The target is TusB, a subunit of a sulfurtransferase complex, from Thermodesulfobacteriota.

Target sequence: MLFLLTTADASVLDTVDRLAADEDKELLLISDAVYLSREAMAEALSSHSIDEVYAEEAALAKRGIKPAAAWEAVSMERIVEIVLDGKKLVQL

Starting antibody Fv: VH: QVQLQQWGAGLLKPSETLSLTCAVYGGSVSSYFWSWIRQPPGKGLEWIGEIFGDVGTLYNPSLKSRVTMSVDTSKNQFSLKVSSVTAADTAVYFCARFRASILALDVWGKGTTVTVSS VL: QSVLTQPPSASGTPGQRVSISCSGSSSDLGINNVWWYQQLPGTAPKLLIFMNDERPSGVPDRFSGSKSGTSASLAISGLRSEDEADYYCAAMLIDTELIVFGTGTKVTVL

Predicted starting complex, target first:
Amino acid sequence: MLFLLTTADASVLDTVDRLAADEDKELLLISDAVYLSREAMAEALSSHSIDEVYAEEAALAKRGIKPAAAWEAVSMERIVEIVLDGKKLVQL
Amino acid sequence: QVQLQQWGAGLLKPSETLSLTCAVYGGSVSSYFWSWIRQPPGKGLEWIGEIFGDVGTLYNPSLKSRVTMSVDTSKNQFSLKVSSVTAADTAVYFCARFRASILALDVWGKGTTVTVSS
Amino acid sequence: QSVLTQPPSASGTPGQRVSISCSGSSSDLGINNVWWYQQLPGTAPKLLIFMNDERPSGVPDRFSGSKSGTSASLAISGLRSEDEADYYCAAMLIDTELIVFGTGTKVTVL
């Protein structure tokens, strides 16, 4: 299940857990949500069994941050590919 | 609109644990990154660390072994503990909000003076 | 350990322009946003500038910021006696995500 996040809210991971149940959990982060991709957040994302994290490149550059090594910085072209891959998309 | 009120014990003996609390008004403690900053008498500002809900913490490496931050969502508060204090920990301690949309610490508490006796 | 270096002091007479530099390494300031604080005696720091050159609502436009390469600057135009304070730059380091403050500048109004 692919979750589109636009805000940095600490409670969002509990919501992801409830909605995904036993399904795979992937995060697509845009705008302020790209802060969840930071190295300081990586352990918490792992403890919630987050399988993949995609953070939008322009939002990262604007904020002067980079994703943790396990996660992927993505262009808009790459985002289109990820969204069209056929996974169930939920916007939070 | 967000306002911060902070408190804690102001006088400590060496080896005690410093404990400070910051209450959040006009917003949710879960919606922002929160920092603690200290300022020794007549000196500059030193960032201690940040907390984001129960998701993550990041501490200044110079203090990391002695620092713990926590959030209490039921009280809408966040807290700082510094263990094994010495006279070098004497400072004014501030809580502050980091606002992701402006990339800065924008709202500050009024400060709590902490003195560690020699 | 990363340090943002500022001059320890700056001074001017009322109506003058005062500039404060903030210097770091290319890894500290090259791509990072810089923000600035005013700290009046006995008070908490107040945000003056964020994202290099943006002012919060309520901050006068005589405060301005700029950034070029590894150097940032705060300018105070039309200097007033109430501008006598300590001023700090700050940034979030991209590699470590640590927040660092500049060494501080005491502005004196003569």

The site spans a loop at Ala8 to Ala10, a largely helical stretch from Asp32 to Ala44, and a helix end and loop from Ala61 to Lys66. Binder residues carry a VH or VL prefix and are numbered sequentially along each chain; unprefixed residues belong to the target. All structures and binding effects here are computed predictions, not measurements.

## Variant 1: VH S30Y

VH Ser30, in CDR-H1, forms a backbone-to-backbone hydrogen bond with Ala10. In which direction does tyrosine push predicted binding?

Nowhere; it stays about level, and the starting design is retained. VH Tyr30 keeps the bond and adds packing against Ala10 and Ser11. A main-chain bond probably cares little about the side chain.

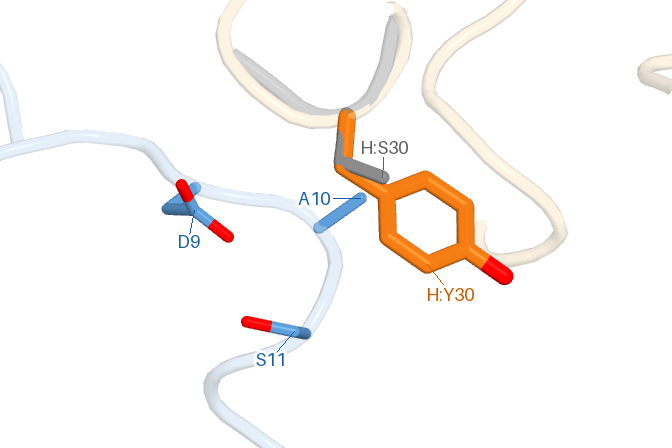
VH S30Y beside Asp9, Ala10 and Ser11, with the old side chain gray, the new one orange and target residues blue. Dashes in these pictures mark polar contacts in a single prediction; only those that persist from model to model count as bonds in the text.

## Variant 2: VL M51E

VL Met51, in CDR-L2, only grazes Lys62. What does glutamate do to predicted affinity?

It raises it, and the replacement is kept. VL Glu51 has no persistent target contact in this model, and VH Val55 loses Ala10 and Ala44, so the contacts do not explain the gain. Attraction to the positive Lys62 is a plausible cause.

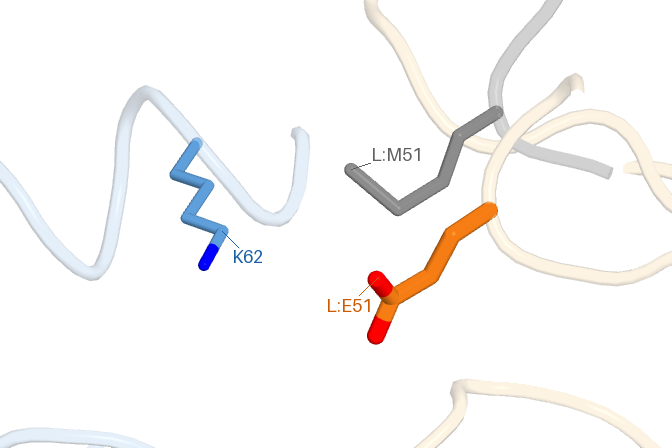
VL M51E near target Lys62.

## Variant 3: VL E97D

VL Glu97, in CDR-L3, lies against Arg38 and Glu39, forms a salt bridge with Arg38, and hydrogen-bonds to the backbone of Glu39 and Ala40. Is aspartate a help, a hindrance, or neither?

A hindrance, by prediction, so glutamate stays. VL Asp97 still touches Arg38 but loses the salt bridge and hydrogen bonds. The charge is unchanged, which suggests that a side chain one carbon shorter cannot reach these partners.

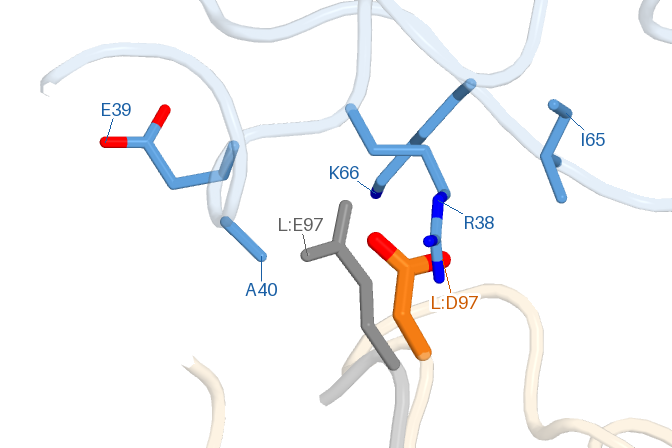
VL E97D with target Arg38, Glu39 and Ala40.

## Variant 4: VH F98K

VH Phe98, in CDR-H3, rests against Tyr35. Is lysine a neutral change as far as binding goes?

No, it is predicted to be severely detrimental and is dropped. The complex cannot be modelled reliably, leaving the new contacts unknown. Burying a charge against the Tyr35 ring is probably costly.

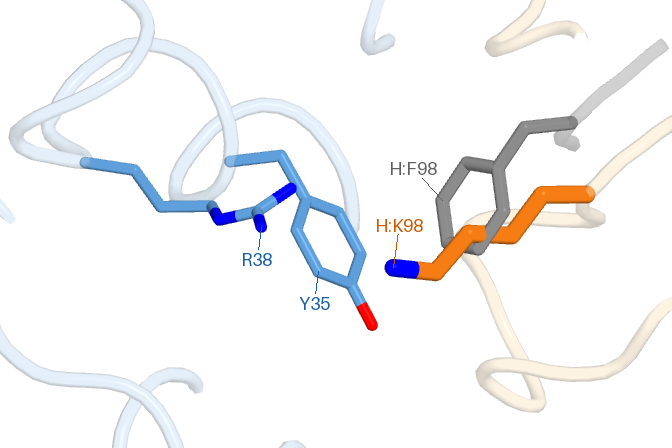
VH F98K with target Tyr35 and Arg38.

## Variant 5: VL N32W

VL Asn32, in CDR-L1, has no consistent target contact at this stage. Does tryptophan leave predicted binding better or worse than in the best design so far?

Worse, so asparagine remains. VL Trp32 finds no lasting partner either. Although VH gains some packing, CDR-L3 loses contacts with Tyr35, Ile65 and the Glu39 backbone, so the bulky ring may disturb that neighboring loop.

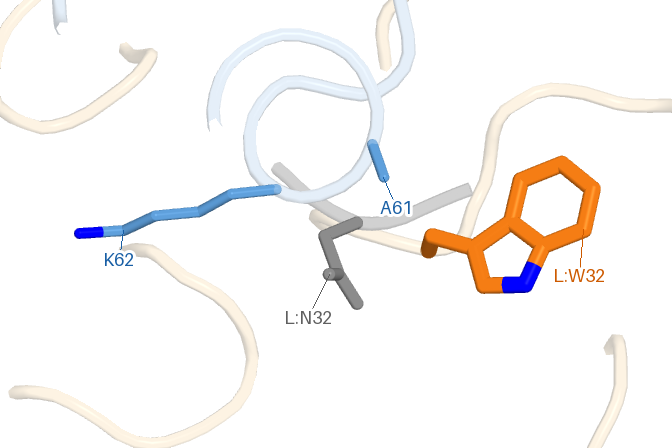
VL N32W near target Ala61 and Lys62.

## Variant 6: VH G56Y

VH Gly56, in CDR-H2, makes no stable contact with the target. Is tyrosine likely to make the binder stickier?

Yes, much stickier by prediction, and this becomes the best design so far. VH Tyr56 hydrogen-bonds to Arg38 and packs against Ala40 and Met41, while VH Val55 picks up Ala10 and Met41. The ring seems to cover unused nonpolar surface while bringing its hydroxyl to the arginine.

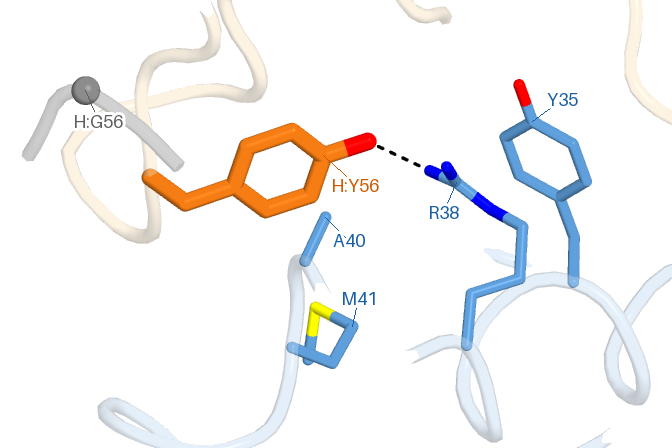
VH G56Y with target Tyr35, Arg38, Ala40 and Met41.

## Variant 7: VH E50V + VL E51Y

VH Glu50, in CDR-H2, forms a salt bridge with Arg38, and VL Glu51 now forms one with Lys62. Which way do valine and tyrosine, respectively, push predicted binding?

Sharply downward, so both glutamates stay. No trustworthy bound arrangement emerges. Removing the acidic partners of these basic residues is the likely cause, though the blame cannot be divided between the replacements.

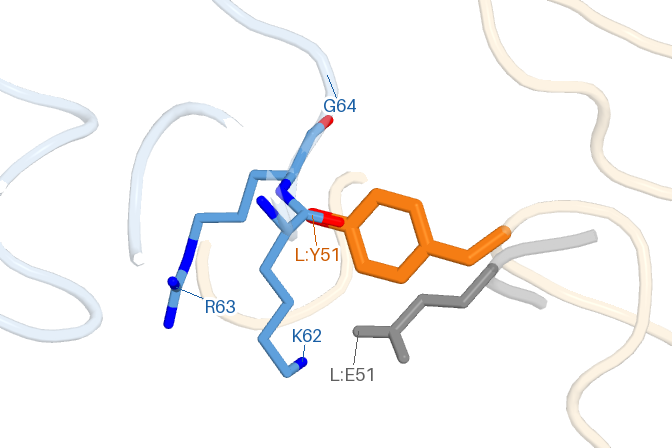
VL E51Y, laid onto the earlier design's pose, with target Lys62, Arg63 and Gly64.

## Variant 8: VL M92L

VL Met92, in CDR-L3, touches Tyr35 and Ile65. What does leucine do to affinity?

Nothing meaningful; predicted affinity holds steady, and methionine is retained. VL Leu92 keeps Tyr35 but not Ile65. Elsewhere, VL Ile94 gains Gly64 and VH Leu103 loses Tyr35. Either hydrophobic side chain appears adequate.

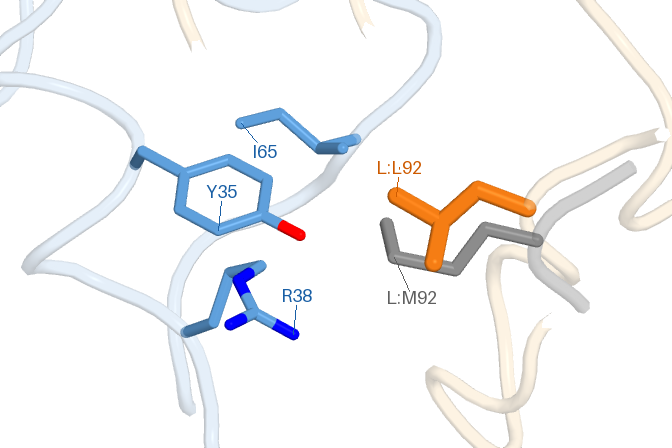
VL M92L with target Tyr35, Arg38 and Ile65.

## Variant 9: VH S101D

VH Ser101, in CDR-H3, lightly brushes Asp32, Lys62 and Arg63. What is the verdict on aspartate: help, hindrance, or neither?

A predicted hindrance, and it is set aside. VH Asp101 puts its negative charge close to Asp32. That repulsion probably outweighs any attraction to the basic residues nearby.

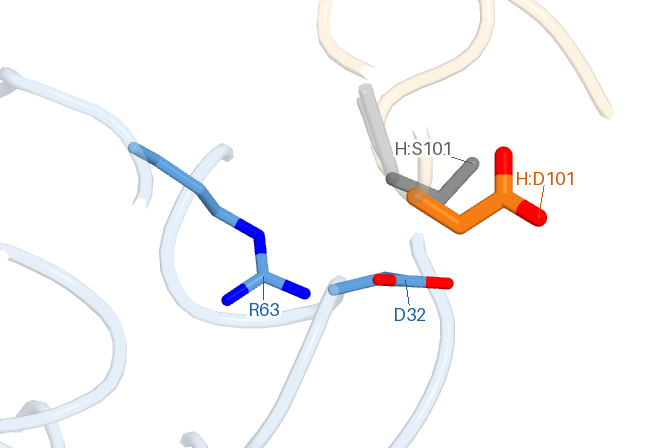
VH S101D with target Asp32 and Arg63.

## Variant 10: VH F52L

VH Phe52, in CDR-H2, nestles against Ala8, Asp9, Ala10, Leu36 and Met41. Is leucine a neutral replacement?

No, modelled binding is far worse, and phenylalanine stays. VH Leu52 holds only Ala10 and Met41, and VH Phe33 and VH Val55 lose packing too. The broad ring seems to fill this patch and support its neighbors as the smaller leucine cannot.

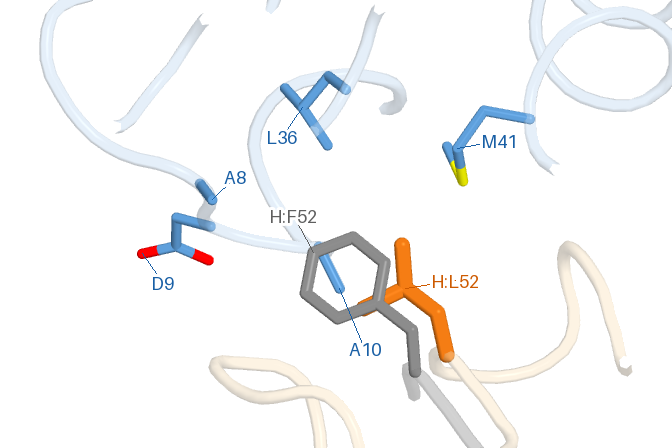
VH F52L with target Ala8, Asp9, Ala10, Leu36 and Met41.

## Variant 11: VH G53L

VH Gly53, in CDR-H2, makes only glancing contact with Ala10. With leucine, is binding expected to be better or worse than in the best design so far?

Far worse, so glycine is kept. The prediction yields no dependable complex to inspect. There may be no room for a side chain, or the loop may need a backbone shape that favors glycine.

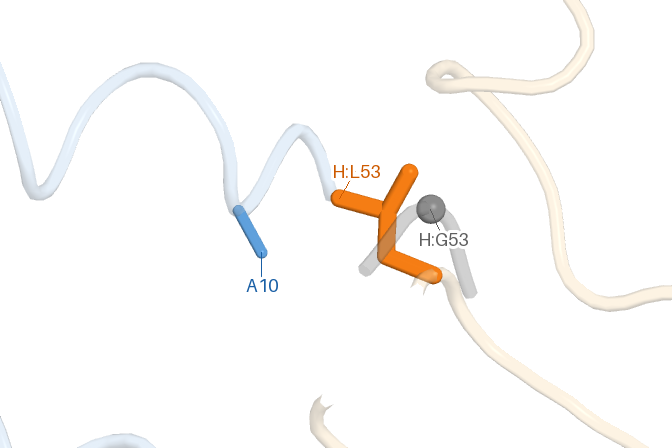
VH G53L beside target Ala10.

## Variant 12: VH Y56F

VH Tyr56 hydrogen-bonds to Arg38 and covers Ala40 and Met41. Is phenylalanine likely to make the binder stickier?

No, it is predicted to be less sticky, and tyrosine remains. VH Phe56 preserves the packing but lacks the bond to Arg38, and VL Met92 slips off Ile65. Since only the hydroxyl is removed, its hydrogen bond probably supplies part of tyrosine's advantage.

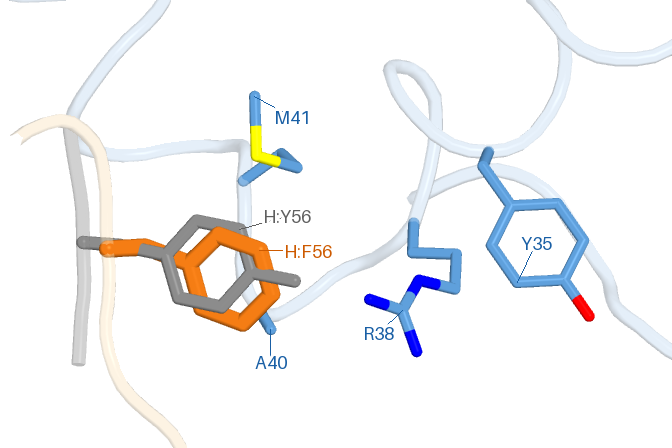
VH Y56F with target Tyr35, Arg38, Ala40 and Met41.

## Variant 13: VH V55F + VH Y56V

In CDR-H2, VH Val55 touches Ala10 and Met41, while VH Tyr56 engages Arg38, Ala40 and Met41. In which direction do phenylalanine and valine, respectively, move predicted binding?

Downward, and neither is kept. VH Phe55 reaches Ala44 and Ser47 instead, VH Val56 has no regular contact, and the VL Glu51 salt bridge disappears. A ring one position earlier apparently cannot stand in for the tyrosine, though the replacements' separate effects are unknown.

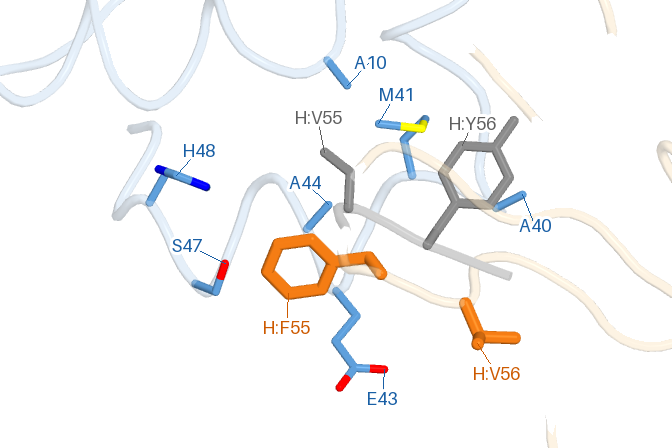
VH V55F + VH Y56V with target Ala10, Ala40, Met41, Ala44 and Ser47.

## Variant 14: VH A100G

VH Ala100, in CDR-H3, sits against Tyr35, and its backbone hydrogen-bonds to Arg63. What does glycine do to computed affinity?

It lowers it, so alanine stays. VH Gly100 only skims Asp32, Tyr35 and Arg63, and VL Glu51 and VL Met92 lose contacts too. Removing the methyl group probably costs packing and loosens the loop.

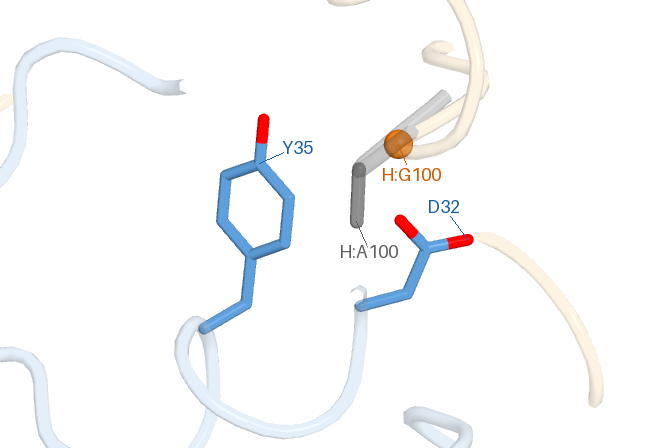
VH A100G with target Asp32 and Tyr35.

## Variant 15: VH S30N

VH Ser30 still shares its backbone hydrogen bond with Ala10. Does asparagine help binding, hinder it, or neither?

Neither, really, in the prediction, and serine is retained. VH Asn30 keeps the bond and adds contact with Ala10. As with tyrosine, extra packing here seems to count for little.

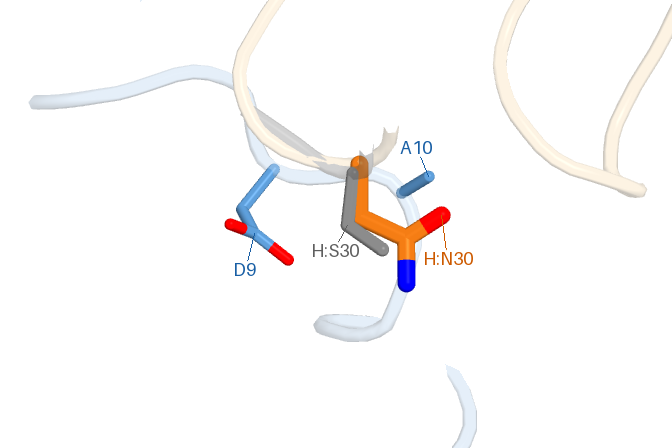
VH S30N beside target Asp9 and Ala10.

## Variant 16: VH F98L + VL I99V

VH Phe98 lies against Tyr35, while VL Ile99, in CDR-L3, has no sustained target contact. Are leucine and valine, respectively, neutral for binding?

No, together they are predicted to be beneficial, and both are carried forward. VH Leu98 still meets Tyr35, and VL Val99 remains without a steady partner. VH Phe33 gains packing with Leu36, VH Glu50 with Tyr35 and VH Ala100 with Asp32, while VL Met92 loses Ile65. Smaller nonpolar side chains may let the loops settle closer, but neither replacement can be credited alone.

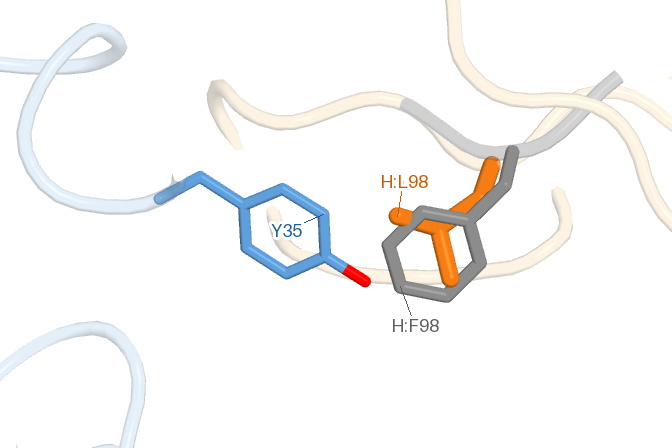
VH F98L beside target Tyr35.

## Variant 17: VH L103Q

VH Leu103, in CDR-H3, leans on Tyr35 and Arg63. Does glutamine leave binding better or worse than in the best design so far?

Neither; predicted binding looks about equal, and leucine stays. VH Gln103 keeps that packing and hydrogen-bonds to the Arg63 backbone, while the VH Ser101 backbone bonds to Asp32. However, VH Glu50 loses Tyr35 and VH Phe33 loses Leu36, so gains and losses may cancel.

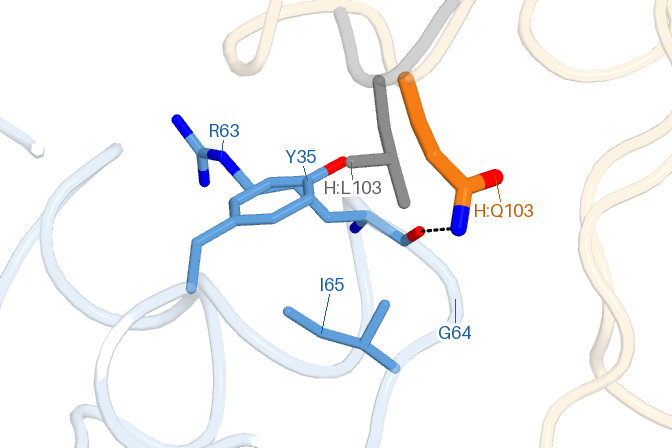
VH L103Q with target Tyr35, Arg63, Gly64 and Ile65.

## Variant 18: VH L103N

Again, VH Leu103 starts out against Tyr35 and Arg63. Is asparagine likely to make the binder stickier?

No, predicted binding is essentially unchanged, and leucine is retained. VH Asn103 keeps the packing and hydrogen-bonds to Tyr35 and the Arg63 backbone, with the same shifts elsewhere as glutamine. Added hydrogen bonds may bring no net gain when others are given up.

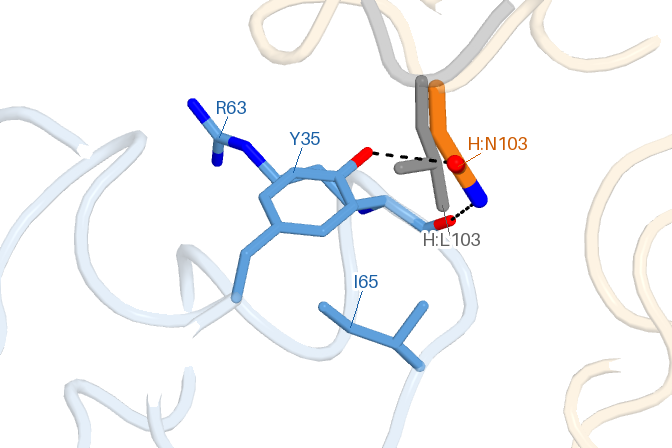
VH L103N with target Tyr35, Arg63 and Ile65.

## What the target wants

The best design overall is variant 16, carrying VH G56Y + VH F98L + VL M51E + VL I99V. It is predicted to bind far better than the start, and its interface is modelled with confidence.

Final sequence: VH: QVQLQQWGAGLLKPSETLSLTCAVYGGSVSSYFWSWIRQPPGKGLEWIGEIFGDVYTLYNPSLKSRVTMSVDTSKNQFSLKVSSVTAADTAVYFCARLRASILALDVWGKGTTVTVSS VL: QSVLTQPPSASGTPGQRVSISCSGSSSDLGINNVWWYQQLPGTAPKLLIFENDERPSGVPDRFSGSKSGTSASLAISGLRSEDEADYYCAAMLIDTELVVFGTGTKVTVL

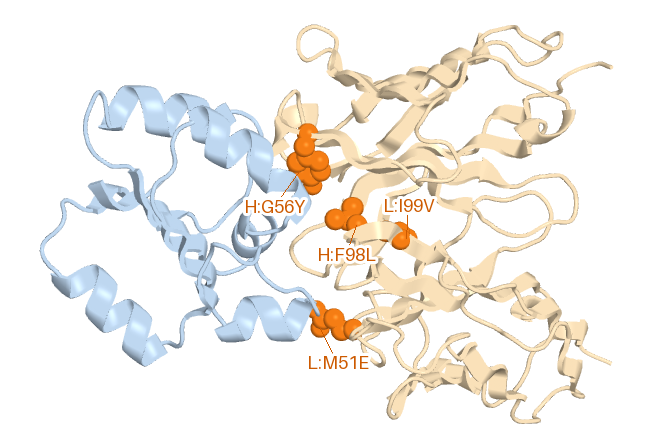
The whole final complex, with the target pale blue, the binder pale orange and side chains that differ from the start as orange spheres.

The predictions favor aromatic rings in CDR-H2 around Met41: phenylalanine at VH 52, spanning Ala8 to Ala10 and Leu36, and tyrosine at VH 56, covering Ala40 while bonding to Arg38. Around Tyr35 they favor a nonpolar residue at VH 98, with leucine doing best in company with VL Val99, and alanine over glycine at VH 100.

They also favor acids facing the target's basic residues. Arg38 pairs with VH Glu50 and VL Glu97, the latter apparently needing its full length, and Lys62 pairs with VL Glu51. VL Asp95 pairs with Lys66, although no variant tests it.

VH 30, VH 103 and VL 92 tolerate the alternatives tried, without gain. The predictions argue against lysine at VH 98, an acid at VH 101 beside Asp32, bulk at VH 53 or VL 32, loss of the VH 52 ring or VH 56 hydroxyl, and removal of the VH 50 and VL 51 glutamates together.